# A nanobody against a bacterial DUF4258 domain-containing protein

Target sequence: MNDIVAIVKKIKNRQYEFSKHAVDQTISRDISVSEVEQAISDNAVIIEDYPNDKYGPSCLILGYTQNGRPLHIQCSYPSRWLIKIITLYQPNPELWLENRVRKSK

Starting nanobody: QVQLQESGGGLVQAGGSLRLSCVASGRSISNHTMVWFRQAPGKERKFVAAINSRGTDYAESVKGRFTISRDNAKNTVHLQMNSLKPEDTAVYYCHSSNPPRGEYYWGKGTQVTVSS

Predicted starting complex, target first:
């Protein structure tokens, strides 16, 4: 219940770090740090849960930038001192229905 | 394998209420993300509400009127729909996802018709 609120708070306080993979994705996908901070805001929601992820427990967040750009951001849960941003991308509408559920196969 | 069956749809006057159920069989959905979508005639499926272990979320058009809930003992998800409007008329579909297993399922839908 409080996980998204805690994640948003940590992002606002700059208590996060990017994985090396996520840094590469910001460059190749043209996603700025500012856009990440805009997307992980009061309207952000956790849309998938990955309790057994290889990087530890993590989740997928759906959020929108100021200009309405949808972003998917995978990050660790807020029990860590720093939230780790693991991967990020703009959801492909061919693969995602309304940016929220996967269109199978 | 999970099979989803929606029920509780019907014809109702504007301002009325309906309670939809989505019963899952085959496997527990207690750790699944469960989503309601709706599809009006000639339109795309649109997000309505979602529930997972981390909370709930609603489309702006239904906030304050609809409530999603889960009954794990009955392997069922509900959508309580209050203050219904003609624009809520649609087929309502239940969707279940379990990303760690790569499993995603749709129900067959239940018709909701709101007359003015």
């Amino acid at each position: 219940m409080n996980d998204i609120v805690a994640i948003v708070k940590k992002i606002k306080n700059r208590q996060y770090e990017f994985s090396k993979h996520a840094v590469d994705q910001t460059i190749s996908r043209d996603i700025s740090v500012s856009e990440v901070e805009q997307a992980i805001s009061d309207n952000a929601v956790i849309i998938e849960d990955y309790p057994n992820d290889k990087y530890g427990p993590s989740c997928l967040i759906l959020g929108y930038t100021q200009n309405g750009r949808p972003l998917h951001i995978q990050c660790s849960y807020p029990s860590r001192w720093l939230i780790k941003i693991i991967t990020l991308y703009q959801p492909n509408p061919e693969l995602w229905l309304e940016n929220r559920v996967r269109k199978s196969k | 394998q999970v099979q989803l069956q929606e029920s509780g749809g019907g014809l109702v006057q504007a301002g009325g209420s309906l309670r939809l159920s989505c019963v899952a069989s085959g496997r527990s959905i207690s750790n699944h993300t469960m989503v309601w979508f709706r599809q009006a005639p000639g339109k795309e499926r649109k997000f309505v509400a979602a529930i997972n272990s981390r909370g709930t979320d609603y489309a702006e058009s239904v906030k304050g009127r609809f409530t999603i809930s889960r009954d794990n003992a009955k392997n069922t998800v509900h959508l309580q729909m209050n203050s219904l409007k003609p624009e809520d008329t649609a087929v309502y579909y239940c969707h279940s996802s379990n990303p760690p297993r790569g499993e995603y399922y749709w129900g067959k839908g239940t018709q909701v018709t709101v007359s003015s």

The site comprised the target's V45–Y50 strand, the neighbouring D3 and Y77, and a loop running from L97 to R102. The nanobody met the strand with CDR2 and CDR3, and the loop with residues from its CDRs and framework. Numbering is sequential along each chain rather than by an antibody scheme.

All structures and binding effects here were computed, not measured. Each round edited the incumbent, the best design up to that point.

## CDR2 and the base of CDR3

Round 1 made S53Y/R54I. The binder's S53 grazed target D49, while R54 formed salt bridges with target D3 and D49, packed against I46 and hydrogen-bonded to Y77. Checked in silico, the pair looked like a large binding downgrade. No reliable pose emerged. Isoleucine cannot make arginine's polar contacts, but the edits were not separated here.

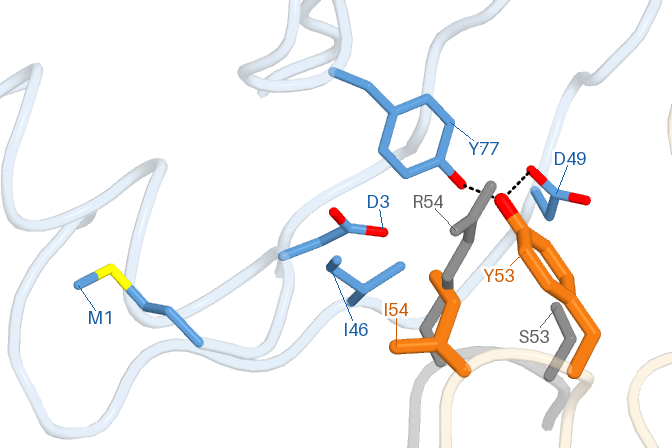
S53Y/R54I near target D3, I46, D49 and Y77, with old side chains gray, new ones orange and target residues blue. The close-ups each come from a single predicted structure, whose polar contacts are dashed; the discussion ignores those that don't recur across predictions.

Round 2 tried H95I, replacing a histidine that rested against target V101. With this edit, predicted binding was much poorer. The model could not place the binder with confidence, suggesting that hydrophobicity was no substitute for histidine's flat, polar ring.

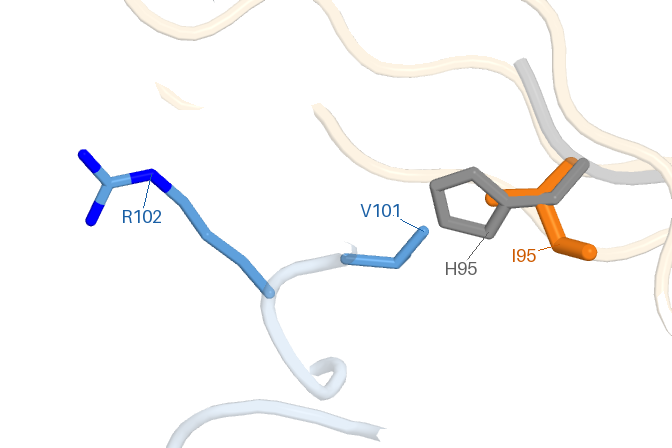
H95I beside target V101 and R102.

Round 3 made P99A, where the proline packed against target E48 and Y50. The computed outcome was a gain in binding, and the variant became the incumbent. Alanine kept both neighbours; its smaller size or freer backbone may have eased the fit of CDR3.

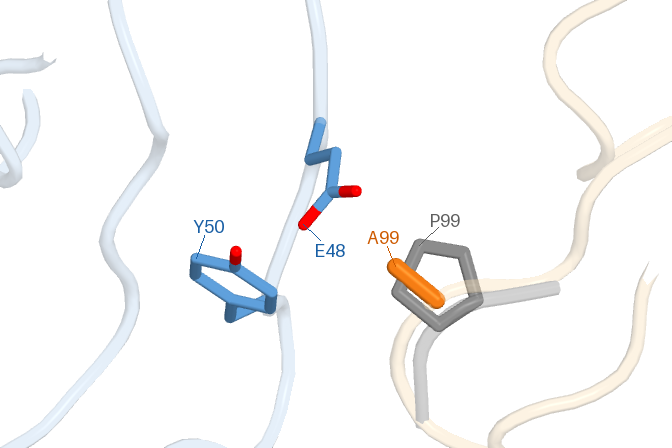
P99A beside target E48 and Y50.

## Along the target's V45–Y50 strand

Round 4 introduced D57E. The aspartate lay against target V45 and formed a salt bridge with target R100. Predicted binding dropped sharply. Glutamate retained both interactions, so the contacts did not explain the loss.

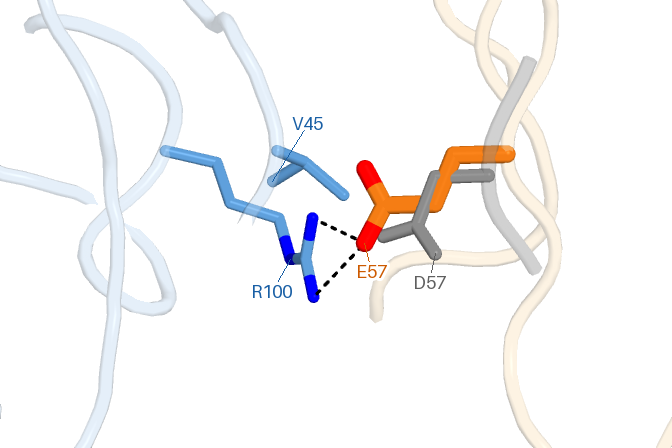
D57E with target V45 and R100.

Round 5 tested N52D, at a binder asparagine that hydrogen-bonded to the backbone of target I46. The computed verdict was an impaired binder. Aspartate only brushed I46, although binder P100 gained packing against target P51. Unlike asparagine, a charged aspartate cannot donate a hydrogen bond, which probably cost it the backbone contact.

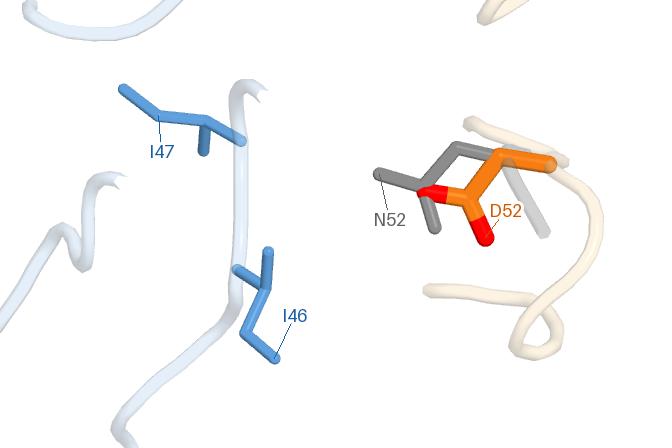
N52D near target I46 and I47.

Round 6 made P100L, where the binder's proline lightly touched target D49, Y50 and P51. Per the model, binding moved downward. Leucine made only glancing contact with target N52, so its hydrophobic side chain apparently found little to bury against.

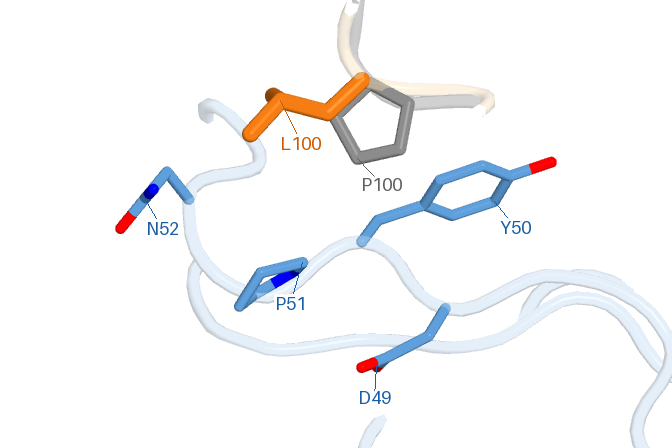
P100L near target D49, Y50, P51 and N52.

Round 7 combined N52F/H95R, replacing the hydrogen-bond partner of target I46 and the histidine against target V101. In silico, this looked like a severe downgrade. The complex had no dependable pose. Phenylalanine lacks a side-chain hydrogen-bond donor, and arginine brought charge beside a valine; either could have been responsible.

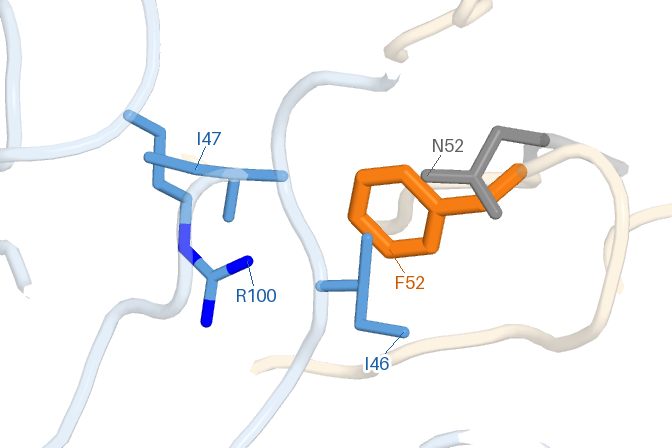
N52F near target I46, I47 and R100, with the variant laid onto the earlier design's pose.

Round 8 tried A99L, at the alanine packed against target E48 and Y50. Binding was expected to be far poorer. No convincing arrangement was found, possibly because leucine needed more room than the strand allowed.

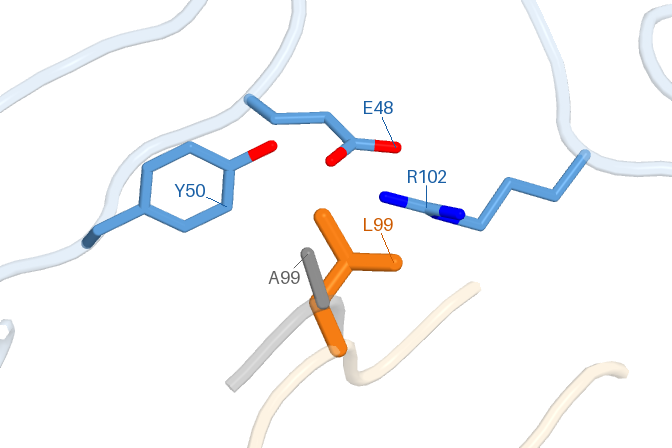
A99L near target E48, Y50 and R102.

## CDR3 and CDR2 across the strand and loop

Round 9 made H95V, again changing the histidine against target V101. The predicted outcome was a large loss of binding. As with isoleucine, the pose was uncertain, suggesting that branched aliphatic side chains suited this position poorly.

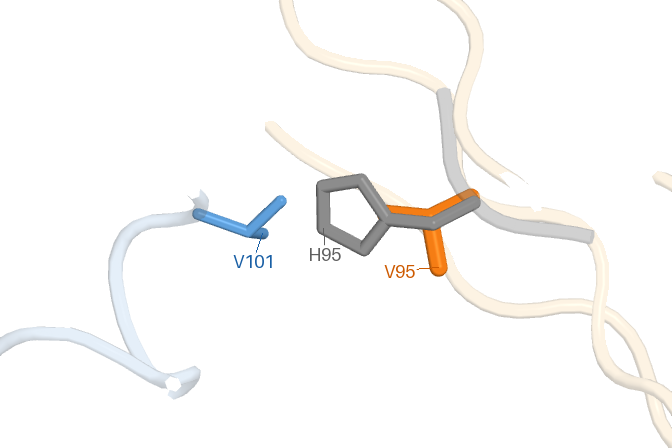
H95V beside target V101.

Round 10 paired D57Q/A99R. The binder's D57 contacted target V45 and R100, and A99 sat against target E48 and Y50. Modelled binding fell steeply. Glutamine hydrogen-bonded to target R100 and the I46 backbone but made no salt bridge, while arginine packed only on Y50. Elsewhere, binder S53 gained a hydrogen bond to D49, W106 reached V101, and R54 lost its packing on I46. Lost charge pairing or added bulk may have outweighed the new contacts.

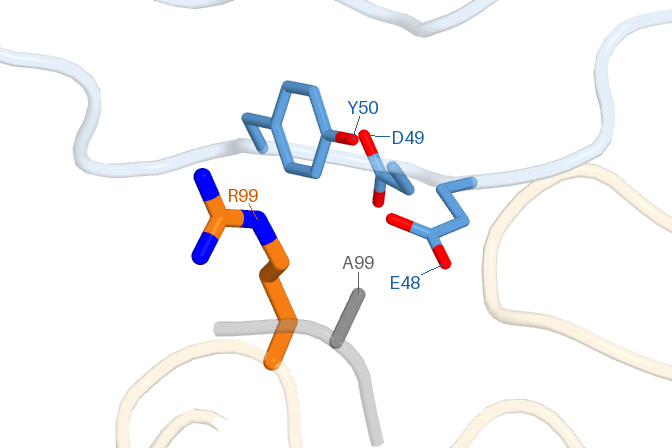
A99R near target E48, D49 and Y50.

Round 11 took S53Y alone, at the serine that skimmed target D49. The predicted verdict was a weaker binder. Tyrosine packed against D49 and hydrogen-bonded to it, so the contacts gave no reason for the decline. The heavier loss in round 1 suggested that R54I had added a cost there.

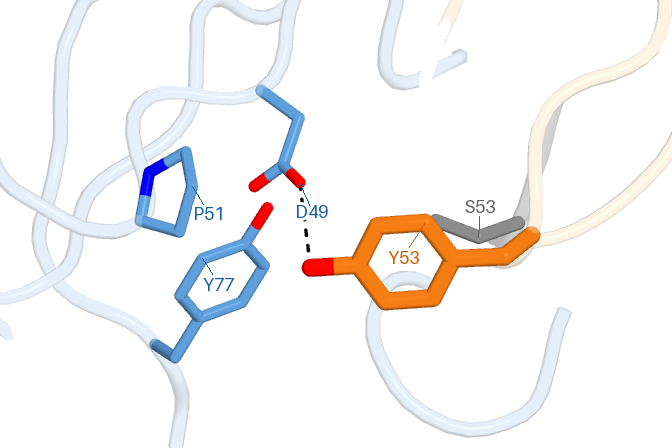
S53Y near target D49, P51 and Y77.

Round 12 tested A99Q, replacing the alanine against target E48 and Y50. The model put binding far below the incumbent's. It offered no trustworthy pose. With polar glutamine and nonpolar leucine faring alike, size seemed the likelier obstacle.

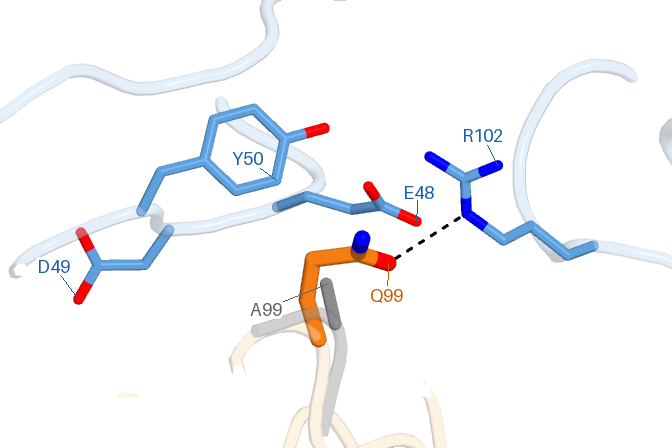
A99Q near target E48, D49, Y50 and R102.

## Around target R100

Round 13 made T33R/D57E. The binder's T33 scarcely reached target I47, while D57 packed on target V45 and paired with R100. Checked in silico, the combination looked like an upgrade, and both edits joined P99A in the incumbent. R33 packed against I47 and hydrogen-bonded to the backbone of target R100. E57 kept the aspartate's contacts and also packed against R100. Since D57E alone had fared badly, the gain probably depended on R33, by itself or together with E57; T33R was never tested alone.

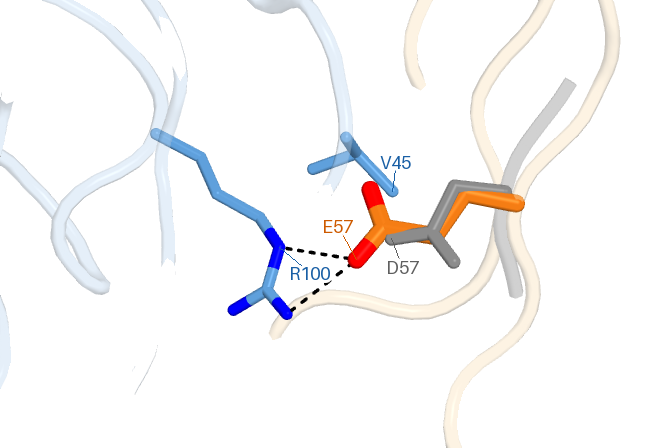
D57E with target V45 and R100.

Round 14 tried E57D/P100L. The binder's E57 contacted target V45 and R100, and P100 rested on target P51. Predicted binding was much poorer. Aspartate kept V45 and the salt bridge but lost the packing on R100. Leucine only grazed target P51 and N52, and binder V35 gained contact with V101. P100L had already hurt on its own, so the loss could not be assigned to E57D.

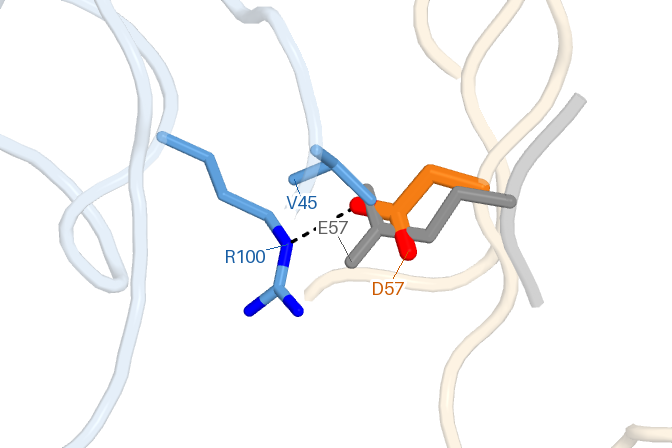
E57D with target V45 and R100.

Round 15 combined R33E/Y104F. The binder's R33 engaged target I47 and the R100 backbone, while Y104 lay against target R102. The computed outcome was a major loss of binding. The binder could not be positioned reliably. Glutamate cannot donate arginine's hydrogen bond, and phenylalanine lacks tyrosine's hydroxyl, but their effects were not separated.

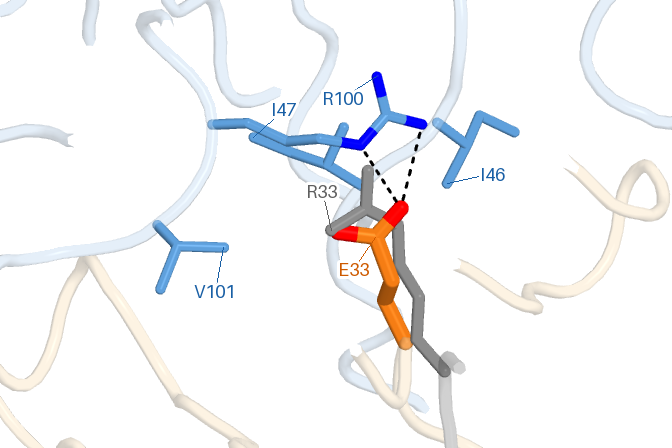
R33E near target I46, I47, R100 and V101.

## Around target D49 and V45

Round 16 made R54Y. The arginine formed salt bridges with target D3 and D49, packed on D3, I46 and Y77, and hydrogen-bonded to Y77 and, through a backbone contact, to N2. Predicted binding rose greatly, and the edit was carried forward. Tyrosine kept the N2 bond, packed against N2, D3, I46 and D49, and hydrogen-bonded to D49. The salt bridges and Y77 contacts disappeared, as did binder R45's packing on target L97. A broad ring with a polar tip probably fitted this mixed surface better than a flexible charge did.

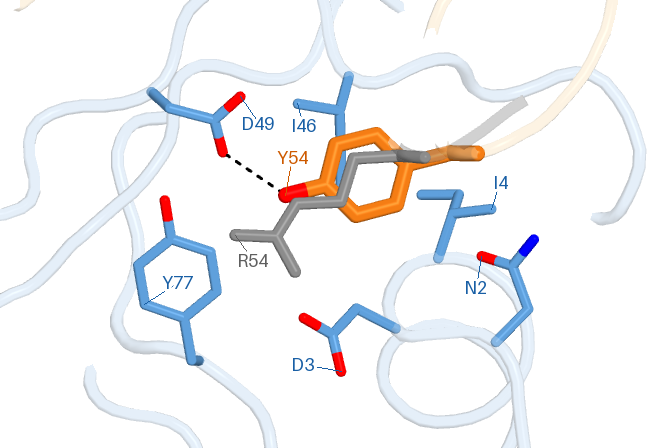
R54Y among target N2, D3, I4, I46, D49 and Y77.

Round 17 tested E57Q/H95I. The glutamate packed on target V45 and paired with R100, and the histidine contacted target V101. The modelled verdict was a badly impaired binder. No credible pose resulted. H95I had done the same alone, so this said little about neutralizing position 57.

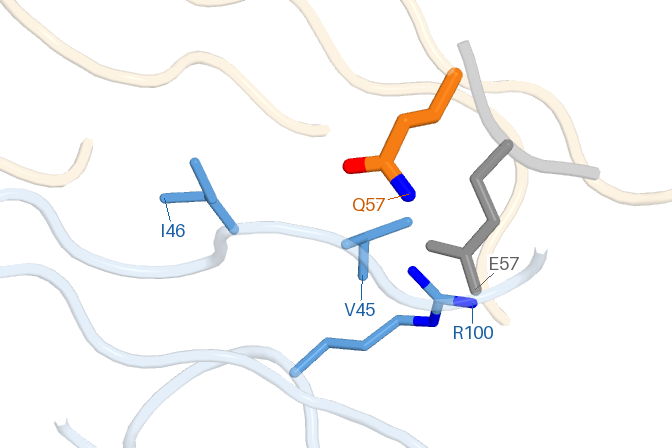
E57Q near target V45, I46 and R100.

Round 18 made P100R, at the binder proline resting on target P51. Per the model, binding moved neither up nor down appreciably, and the incumbent stayed. Arginine preserved the P51 packing, which leucine had not achieved; that contact may have mattered more than proline itself.

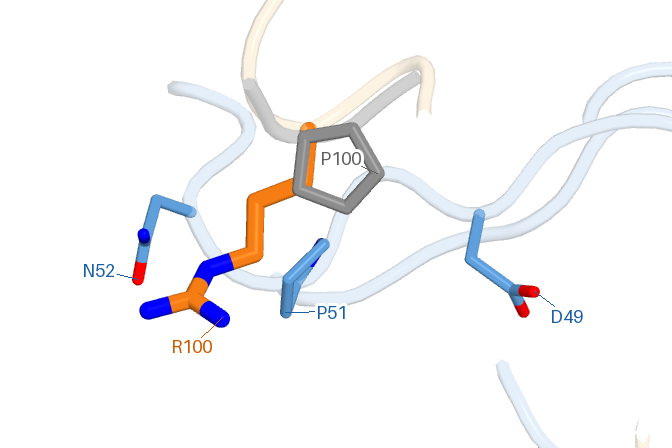
P100R near target D49, P51 and N52.

## The whole interface

The best design came from round 16 and carried T33R/R54Y/D57E/P99A. It was predicted to bind far better than the starting nanobody, with a confidently modelled interface.

Final nanobody: QVQLQESGGGLVQAGGSLRLSCVASGRSISNHRMVWFRQAPGKERKFVAAINSYGTEYAESVKGRFTISRDNAKNTVHLQMNSLKPEDTAVYYCHSSNAPRGEYYWGKGTQVTVSS

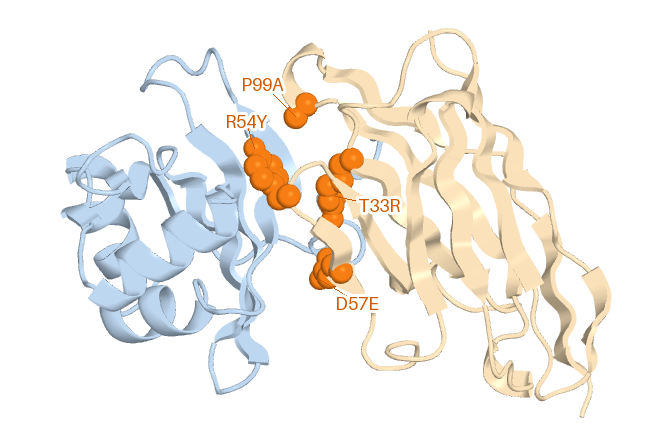
The final complex, with the target pale blue, the binder pale orange and side chains that differ from the start as orange spheres.

Along the target's strand, the predictions favored tyrosine at binder position 54, covering I46 and bonding to D49, and asparagine at 52 for the I46 backbone. Position 99 did best with a small alanine against E48, and position 100 accepted proline or arginine against P51.

Toward the target's loop, they favored binder R33 and E57 together. R33 reached I47 and the backbone of target R100 despite the nearby like charge, while E57 formed a salt bridge with that arginine. Histidine at 95, against V101, outperformed every replacement tried. Binder Y104 engaged R102, and the unedited framework aromatics F37, F47 and W106 covered the stretch from L97 to V101.

The predictions argued against bulk at 99, branched aliphatic residues at 95, aspartate at 52, tyrosine at 53, leucine at 100, and glutamate at 57 without R33.